# A helical minibinder against a Bacteroidales HU domain protein

The target is an HU domain-containing protein from a Bacteroidales bacterium, and the binder is a 74-residue miniprotein.

Target sequence: MSIRYIRIMRKISVGATPGEKFLAKIFMGEAYDFNKIAEMIAETSAMSEGDIMSVLKQLEKVISWQLLMGHPVKLGMLGTFYPGISAKAVNTFEEVTPETIRRIYCRFRPSVWLNKELREAKKSIEELDVKGYQPKPVPPTGN

Starting design: DFRPSDEEIERAASAVVRLARLAAEARRRGDPSAPLLESLARSAFRLVVNLVAESQGPEAGREQFERLRRVFRS

The two are predicted to dock like this:
């Protein structure tokens, strides 16, 4: 089990040594949706894929309901969802009104345990045909 | 302003029981994910009990707690 990375180039104009710099960038695989997750769990469970999917959907609803009531939601060892407000600052307490709220949003904070597991993950290079770079896709050139 | 129906609460409670079953299976198999699944099941249990207590009052919340506890033990 490892986190894959590629090597990319960036031009960096600040710092002690400006110029072309090379760094690691995560090589992300395809996102797993609930269908894929349920399939994977069902492979080692007496519970069917459909039953597992139902559990995941109900958990999603319960999390959403609690957040919509303004409660943080702790998901055990995974982390916590927090509702929050983005607002403009005003000069007096009385000037704080609903119109000073720009948006209401939700943030996820991974648990200390999950962050530790990620920090300690093995890193492996994803081999590319050259020394790892970030090319723009080139459309096929017809003749 | 949102308030889940009795049927939505019952479906959520059933999902807690099934999640606890997944955790118990993982424990029996020695799956390294068992502590994560147990933690998630406990969180879901608390979320459903809190939802019932907040929407229907603390007595209903206590009743939901006891119902879910008994199903876990059977």
């Amino acid at each position: 089990m490892s986190i894959r990375y590629i090597r990319i180039m960036r031009k960096i104009s600040v710092g002690a040594t400006p110029g072309e710099k090379f760094l690691a960038k995560i090589f992300m695989g395809e996102a797993y949706d609930f269908n894929k997750i349920a399939e994977m769990i069902a492979e080692t469970s007496a519970m069917s894929e459909g039953d597992i999917m139902s559990v995941l959907k109900q958990l999603e609803k319960v999390i959403s309901w609690q957040l919509l009531m303004g409660h943080p939601v702790k998901l055990g060892m995974l982390g916590t969802f927090y509702p929050g407000i983005s607002a403009k600052a005003v000069n007096t307490f009385e000037e704080v009104t609903p119109e000073t709220i720009r948006r209401i949003y939700c943030r996820f904070r991974p648990s200390v345990w999950l962050n530790k597991e990620l920090r300690e993950a093995k890193k492996s290079i994803e081999e590319l045909d050259v020394k790892g770079y970030q090319p723009k896709p080139v459309p096929p050139t017809g003749n | 302003d949102f308030r889940p129906s009795d049927e939505e609460i019952e479906r959520a409670a059933s999902a807690v029981v099934r999640l606890a079953r997944l955790a118990a299976e993982a424990r029996r198999r020695g799956d390294p994910s068992a502590p994560l699944l147990e933690s998630l099941a406990r969180s879901a249990f608390r979320l459903v009990v809190n939802l019932v207590a907040e929407s229907q009052g603390p007595e209903a919340g206590r009743e939901q707690f006891e119902r879910l506890r008994r199903v876990f033990r059977s």

The starting design lays two helices against the target. In helix 1, Ala15, Arg18, Leu19 and Leu22 cover a surface formed by the target's Met47, Ile52, Val55 and Gln58, while Glu25 and Arg29 reach the target's Thr44 and Ser45. In helix 2, Leu40, Leu47 and Val48 meet the target's hydrophobic Leu59, Val62, Val73 and Leu75, and Ser39 and Ser43 form hydrogen bonds with the target backbone. The binder's Phe2, Pro4, Glu8 and Leu51 gather around the target's Trp65.

All structures and binding effects described here come from computation, not from laboratory measurement. Each candidate is made from the working design, the best one so far, and is compared with it.

## The target's Ser45 loop and Leu59 patch

The first candidate carries Glu25→Ile in the binder's helix 1, and predicted binding is weaker. Glu25 rests against the target's Ser45, forming hydrogen bonds with that residue and with the backbone of Ala46. An isoleucine side chain can make no such bonds and probably suits this polar loop less well. The mutant cannot be placed reliably, so the explanation rests on the old contacts alone. Glu25 stays.

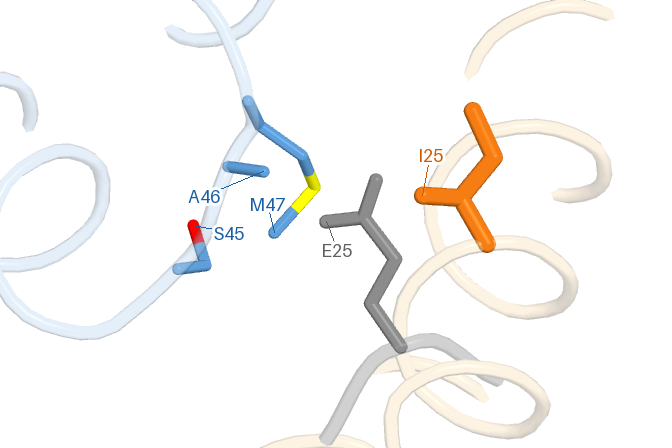
Glu25→Ile beside the target's Ser45, Ala46 and Met47, with the old side chain in gray, the new one in orange and target residues in blue. Only one of the repeated predictions is pictured each time, with dashes for its possible hydrogen bonds; some don't hold up in repeat predictions, and the text doesn't count them.

With Leu40→Thr in the binder's helix 2, the modelled interface deteriorates sharply. Leu40 lies against the target's Leu59 and Leu75, a match of aliphatic side chains. Threonine is shorter, brings a hydroxyl into oily surroundings and is less favorable in a helix. Any of these could contribute, although the position of the mutant is too uncertain to tell. The leucine is retained.

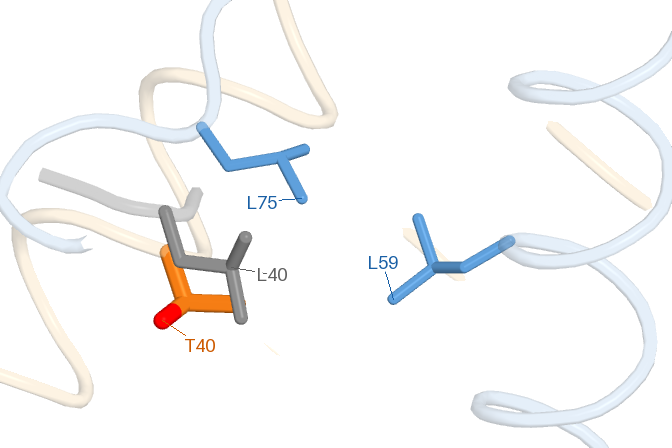
Leu40→Thr with the target's Leu59 and Leu75.

One turn along the same helix, Ala44→Phe improves predicted binding. The alanine only grazes the target's Leu59, whereas the phenyl ring lies against Gln58, Leu59 and Val62. The binder's Ala15 also gains contact with the target's Val55. The likely reading is that the methyl group leaves room over a hydrophobic patch, and the ring fills it. Phe44 enters the working design.

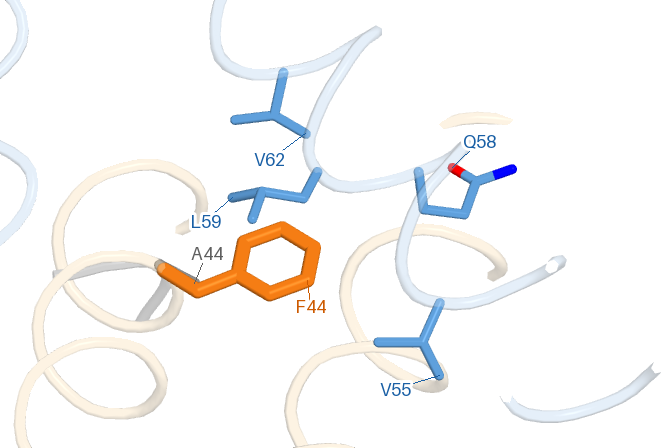
Ala44→Phe with the target's Val55, Gln58, Leu59 and Val62.

## Around the target's Trp65

Ala12→Val, in the binder's helix 1, reduces predicted binding. Ala12 makes only glancing contact with the target's Gln58 and Val62. Valine packs against both and reaches Trp65, but the binder's Val48 loses its own contact with the target's Val62. The branched side chain may be crowding a space that the two binder helices share, so that the added contact comes at a neighbor's expense. The mutation is dropped.

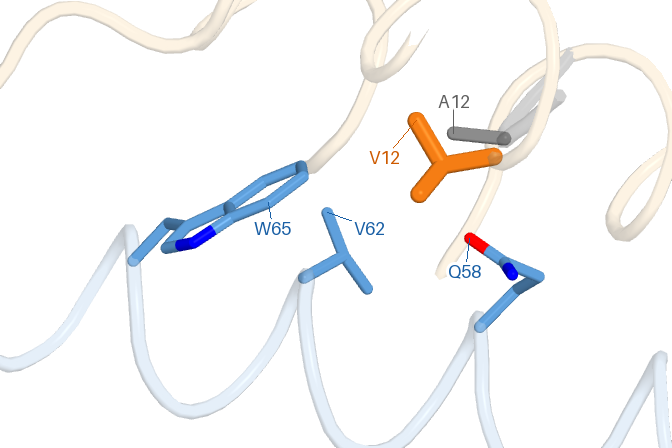
Ala12→Val with the target's Gln58, Val62 and Trp65.

Pro4→Leu, in the binder's N-terminal loop, leaves predicted binding essentially unchanged. Either residue offers a nonpolar surface to the target's Trp65. Elsewhere, the binder's Leu51 gains contact with the target's Val62, while its Leu47 loses a backbone hydrogen bond to the target's Gln66. With no net benefit, the working design keeps proline.

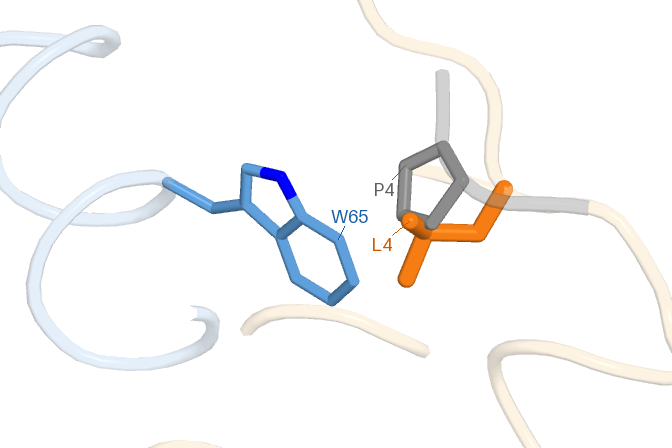
Pro4→Leu beside the target's Trp65.

## Helix 1 over the target's Met47

The next candidate carries Leu22→Phe, and its predicted binding is much weaker. In the working design, the binder's Leu22 sits among the target's Ile41, Met47 and Ile52. Phenylalanine keeps Met47 but exchanges the isoleucines for Ser45, and the binder's Arg29 loses both its packing and its hydrogen bond with the target's Thr44. The rigid ring appears too bulky for this site and may displace the end of the helix. Leu22 stays in place.

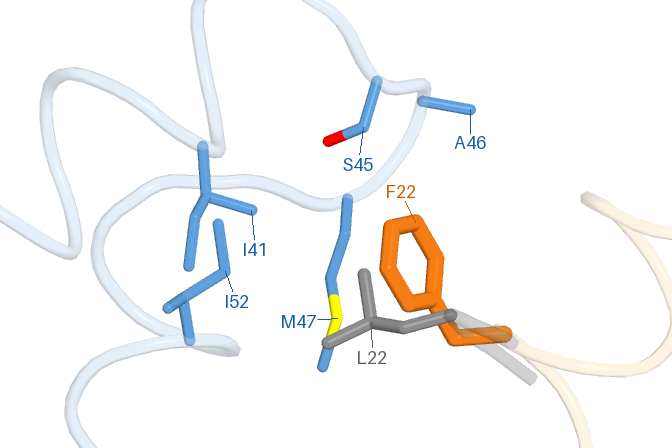
Leu22→Phe with the target's Ile41, Ser45, Ala46, Met47 and Ile52.

Next door in the binder, Arg21→Glu makes little difference to the modelled interface. Arg21 has no consistent target contact in the working design, and glutamate merely brushes the target's Met47. Tolerance of a charge reversal suggests a position that faces mostly solvent. The mutation is not taken up.

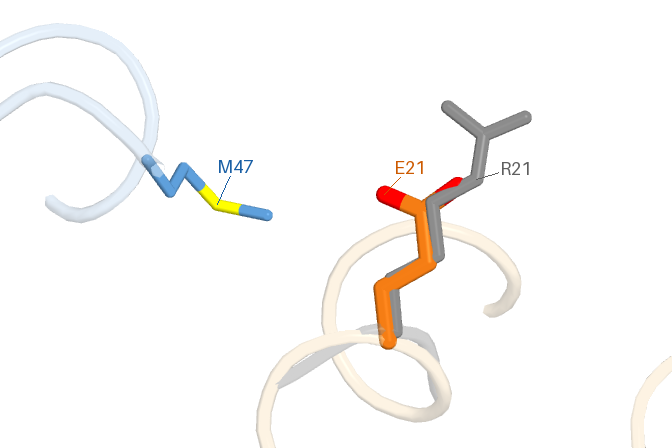
Arg21→Glu near the target's Met47.

One candidate combines Arg18→Lys, Leu22→Ile and Phe44→Ala in the binder, and predicted binding is greatly reduced. Lys18 keeps the arginine's contacts with the target's Met47 and Val55 and adds a salt bridge to Asp51. Ile22 holds Met47 but no longer reaches Ile41 or Ile52. Ala44 gives up the ring's packing on Gln58, Leu59 and Val62, leaving only a faint touch on Leu59. The binder's Glu25 and Arg29 also lose their hydrogen bonds to the target's Ser45 and Thr44, respectively.

Removal of Phe44 is a plausible contributor, given the earlier gain from introducing it alone, but this candidate cannot apportion the loss. The new salt bridge does not make up for it, and none of the three mutations is carried forward.

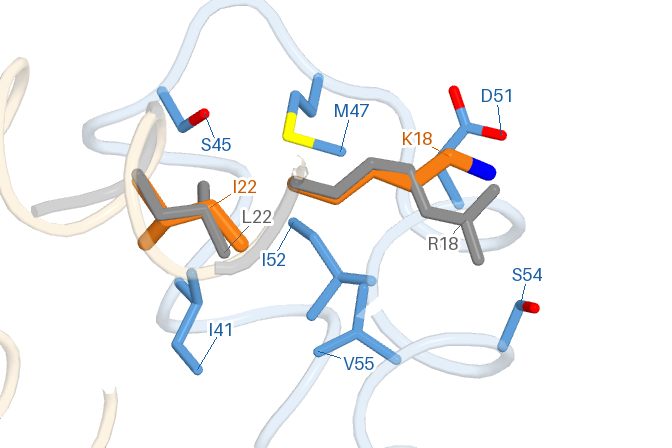
Arg18→Lys and Leu22→Ile with the target's Ile41, Ser45, Met47, Asp51, Ile52, Ser54 and Val55.

## Along the target helix bearing Gln58 and Val62

With Glu8→Asp in the binder's helix 1, predicted binding stays about the same. The shorter side chain preserves the negative charge and still rests against the target's Trp65, so that contact seems not to need the extra methylene. Glu8 remains.

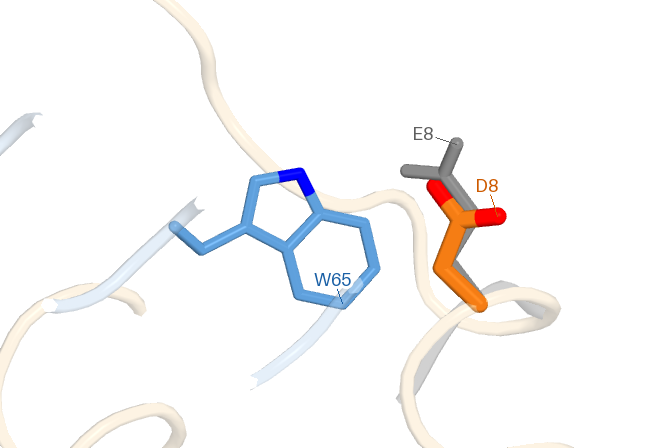
Glu8→Asp beside the target's Trp65.

The modelled interface improves with Ala12→Ser. Where the binder's alanine scarcely meets the target, the serine hydroxyl forms a hydrogen bond with Gln58. Its neighbors engage as well: the binder's Glu8 gains a hydrogen bond to the target's Gln58 and a salt bridge to Lys61, and the binder's Arg11 packs against Gln58. Some packing is lost in exchange, as the binder's Leu19, Leu40 and Phe44 ease away from the target's Val55, Leu59 and Gln58, respectively.

Taken with the valine result, this suggests that position 12 has little spare room but can use a small polar group to pair with the glutamine's amide. Ser12 joins Phe44 in the working design.

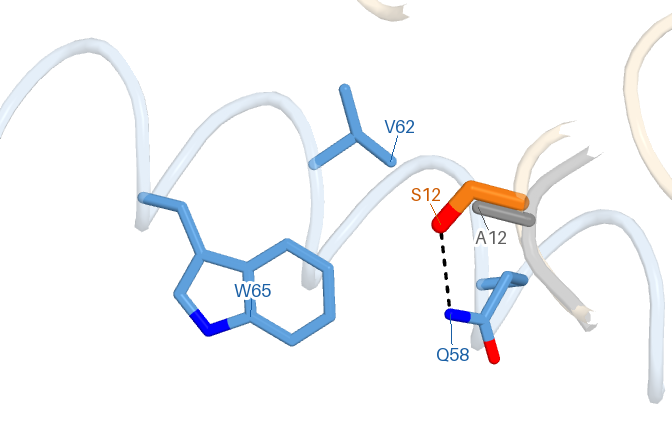
Ala12→Ser with the target's Gln58, Val62 and Trp65.

Phe44→His in the binder makes predicted binding far weaker. Histidine still contacts the target's Leu59 but loses Val62. Helix 2 adjusts around it: Leu36 trades the target's Trp113 for Leu78, Ser43 gains a hydrogen bond to the backbone of the target's Lys74, and Asn50 gains one to the target's Gln66. These additions do not compensate. Imidazole is smaller than phenyl and costly to remove from water, so the patch seems to call for hydrophobic bulk, which a polar ring does not supply. Phe44 is kept.

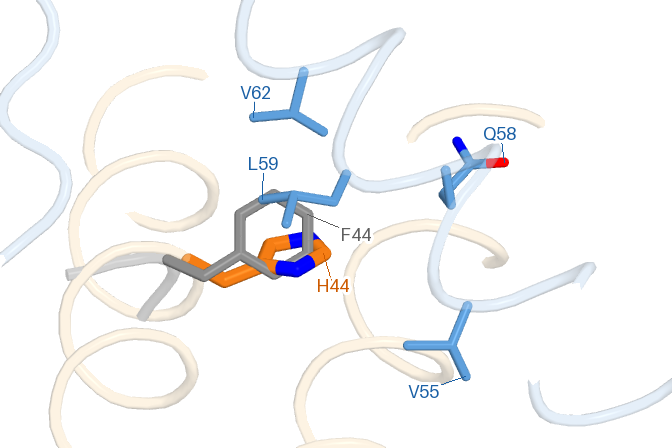
Phe44→His with the target's Val55, Gln58, Leu59 and Val62.

A large deterioration of the modelled interface follows Val48→Pro. The binder's Val48 sits within helix 2, against the target's Val62. Proline lacks the amide hydrogen needed for helical hydrogen bonding and may kink the helix that carries Phe44, Leu47 and Leu51. This remains an inference, since no dependable arrangement of the complex emerges. The valine stays.

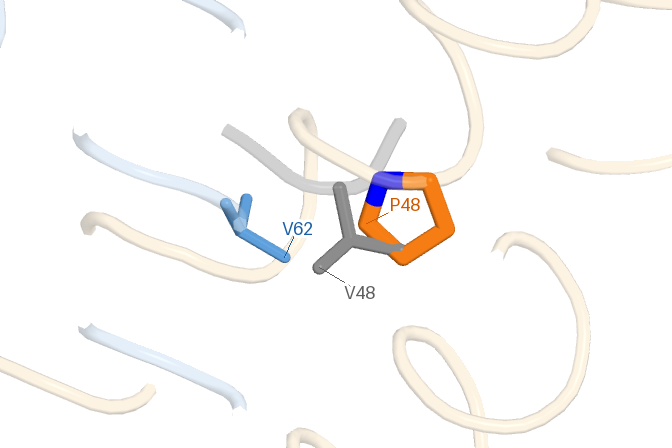
Val48→Pro beside the target's Val62.

## The edge near the target's Thr44

Another candidate combines Arg18→Lys and Leu22→Ile with Asp31→Ala, and predicted binding is stronger. The binder's Lys18 packs on the target's Met47 and Val55 as arginine does, this time without the salt bridge. Ile22 keeps Met47 and loses Ile41. In the loop after helix 1, Asp31 has no lasting target contact, whereas Ala31 settles against the target's Thr44.

The surrounding contacts shift too. The binder's Leu19 and Leu40 regain the target's Val55 and Leu59, although Leu40 lets go of Leu75. The binder's Arg29 moves its hydrogen bond from the target's Thr44 to the backbone of Glu43, and Glu25 loses its bond to the target's Ser45.

Removing a carboxylate may let the loop approach more closely, but no mutation here is tested alone, so the credit belongs to the set. The result does show that Lys18 and Ile22 can be accommodated in a design that retains Phe44. All three mutations pass into the working design.

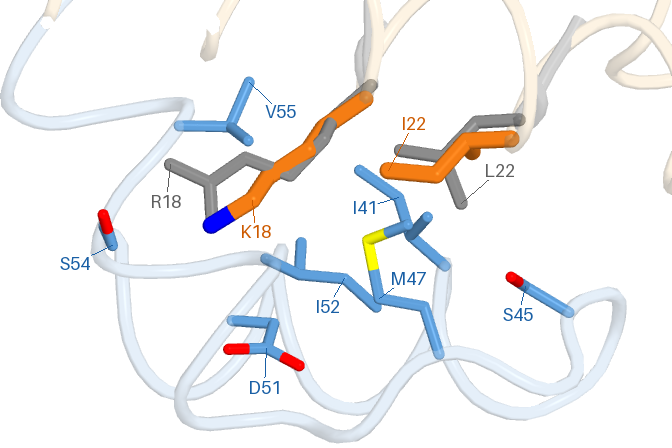
Arg18→Lys and Leu22→Ile with the target's Ile41, Ser45, Met47, Asp51, Ile52, Ser54 and Val55.

Predicted binding is practically unchanged by Arg29→Lys in the binder. Lysine keeps contact with the target's Thr44 but loses Ser45 and the hydrogen bond to the Glu43 backbone. Meanwhile the binder's Ile22 reaches the target's Ile41, and its Glu25 recovers the bond to the target's Ser45. This edge appears to accept several arrangements of similar merit. Arg29 is retained.

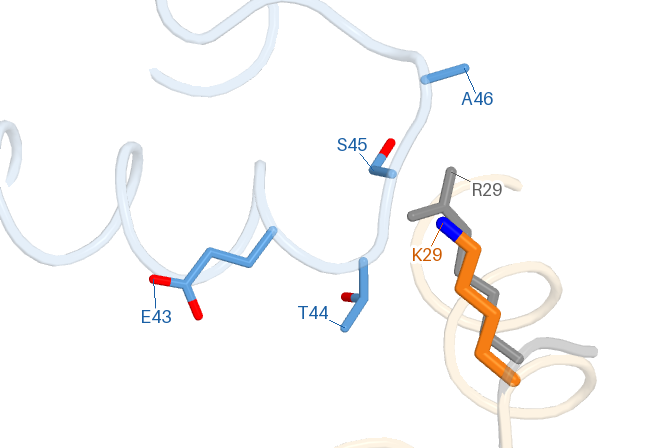
Arg29→Lys with the target's Glu43, Thr44, Ser45 and Ala46.

## Helix 3 and the binder's hydrophobic face

Leu68→Ile, in the binder's helix 3, has no appreciable effect on predicted binding. Neither residue makes sustained contact with the target, and the swap preserves size and hydrophobicity. The working design is left as it is.

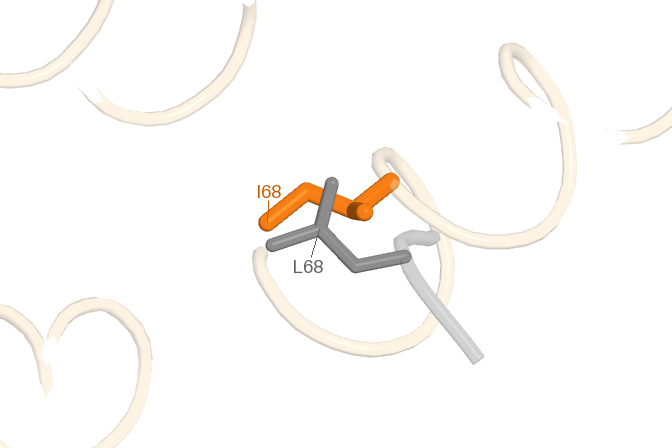
Leu68→Ile, with no target residue near enough to be drawn.

With Leu36→Glu, Leu47→Phe and Asn50→Tyr together in the binder's helix 2, the modelled interface deteriorates severely. In the working design, Leu36 contacts the target's Leu78. Leu47 lies against the target's Val62 and Val73 and makes a backbone hydrogen bond with Gln66, which Asn50 only skims. A charge beside Leu78 could be unfavorable, and the aromatic rings could crowd the area around Gln66. The mutant has no trustworthy placement, however, and the three effects cannot be separated. All are discarded.

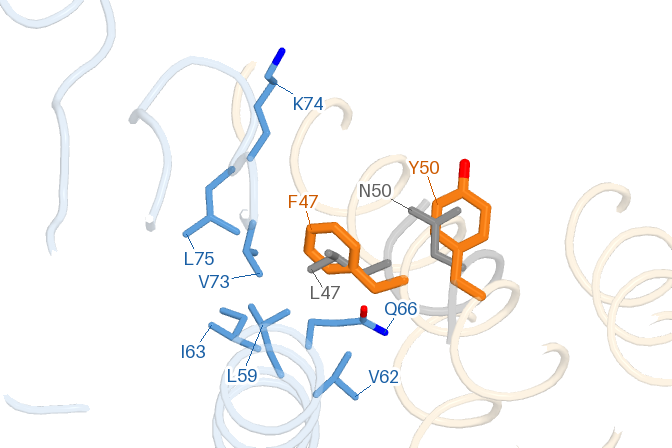
Leu47→Phe and Asn50→Tyr with the target's Leu59, Val62, Ile63, Gln66, Val73, Lys74 and Leu75.

Leu19→Tyr in the binder's helix 1 reduces predicted binding substantially. Tyrosine contacts the target's Val55 just as leucine does, and the differences appear elsewhere. The binder's Leu40 shifts from the target's Leu59 to Leu75 and Leu78, its Phe44 loses the target's Gln58, and its Ala31 leaves the target's Thr44. The larger side chain may disturb how the binder's helices sit together, though the contacts do not fully explain so large a loss. Leu19 stays.

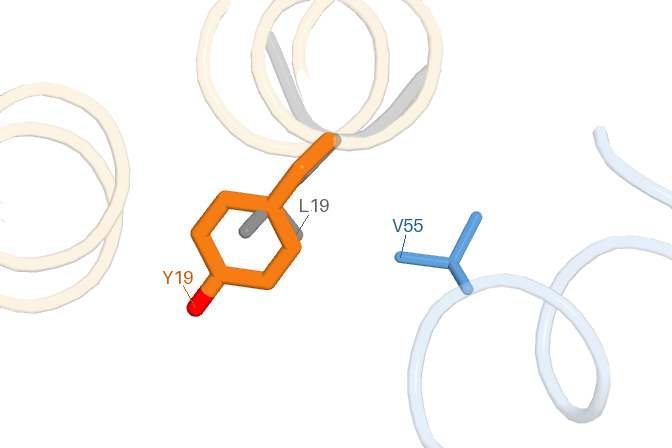
Leu19→Tyr beside the target's Val55.

## What this target wants from a binder

The best design overall carries Ala12→Ser, Arg18→Lys, Leu22→Ile, Asp31→Ala and Ala44→Phe. Its predicted binding is much stronger than that of the starting design, and its interface is modelled with confidence.

Final design: DFRPSDEEIERSASAVVKLARIAAEARRRGAPSAPLLESLARSFFRLVVNLVAESQGPEAGREQFERLRRVFRS

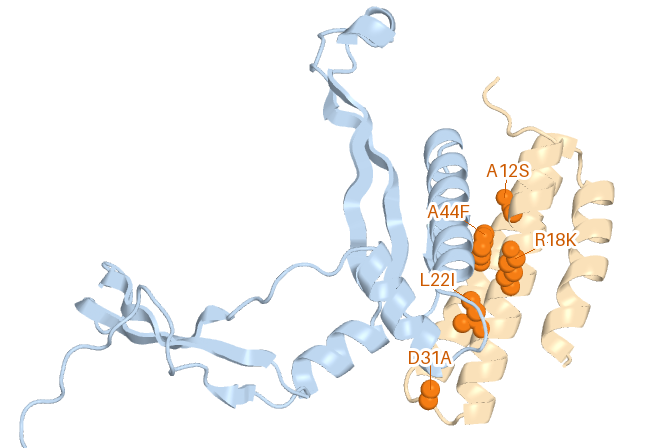
The final complex, with the target in pale blue, the binder in pale orange and side chains that differ from the starting design as orange spheres.

The predictions favor a hydrophobic center over the target's Val55, Leu59 and Val62. On the binder, this means phenylalanine at position 44, leucine at 19 and 40, and valine at 48, with Leu36 and Leu47 extending the surface to the target's Leu78 and Val73. Position 22 suits an aliphatic side chain against the target's Met47.

Around that center, the predictions favor polar partners: a small hydrogen-bonding residue at binder position 12 for the target's Gln58, supported by Glu8, and glutamate over isoleucine at 25 beside the target's Ser45. Alanine at 31 is favored as part of a set with Lys18 and Ile22. Binder positions 4, 8, 21, 29 and 68 tolerate the substitutions tried.

The modelled results argue against polar replacements at binder positions 40 and 44, proline at 48, aromatic rings at 19 and 22, and valine at 12. Added bulk is favored where it appears to fill an open hydrophobic space, as at 44, and should be avoided where it costs neighboring residues their contacts.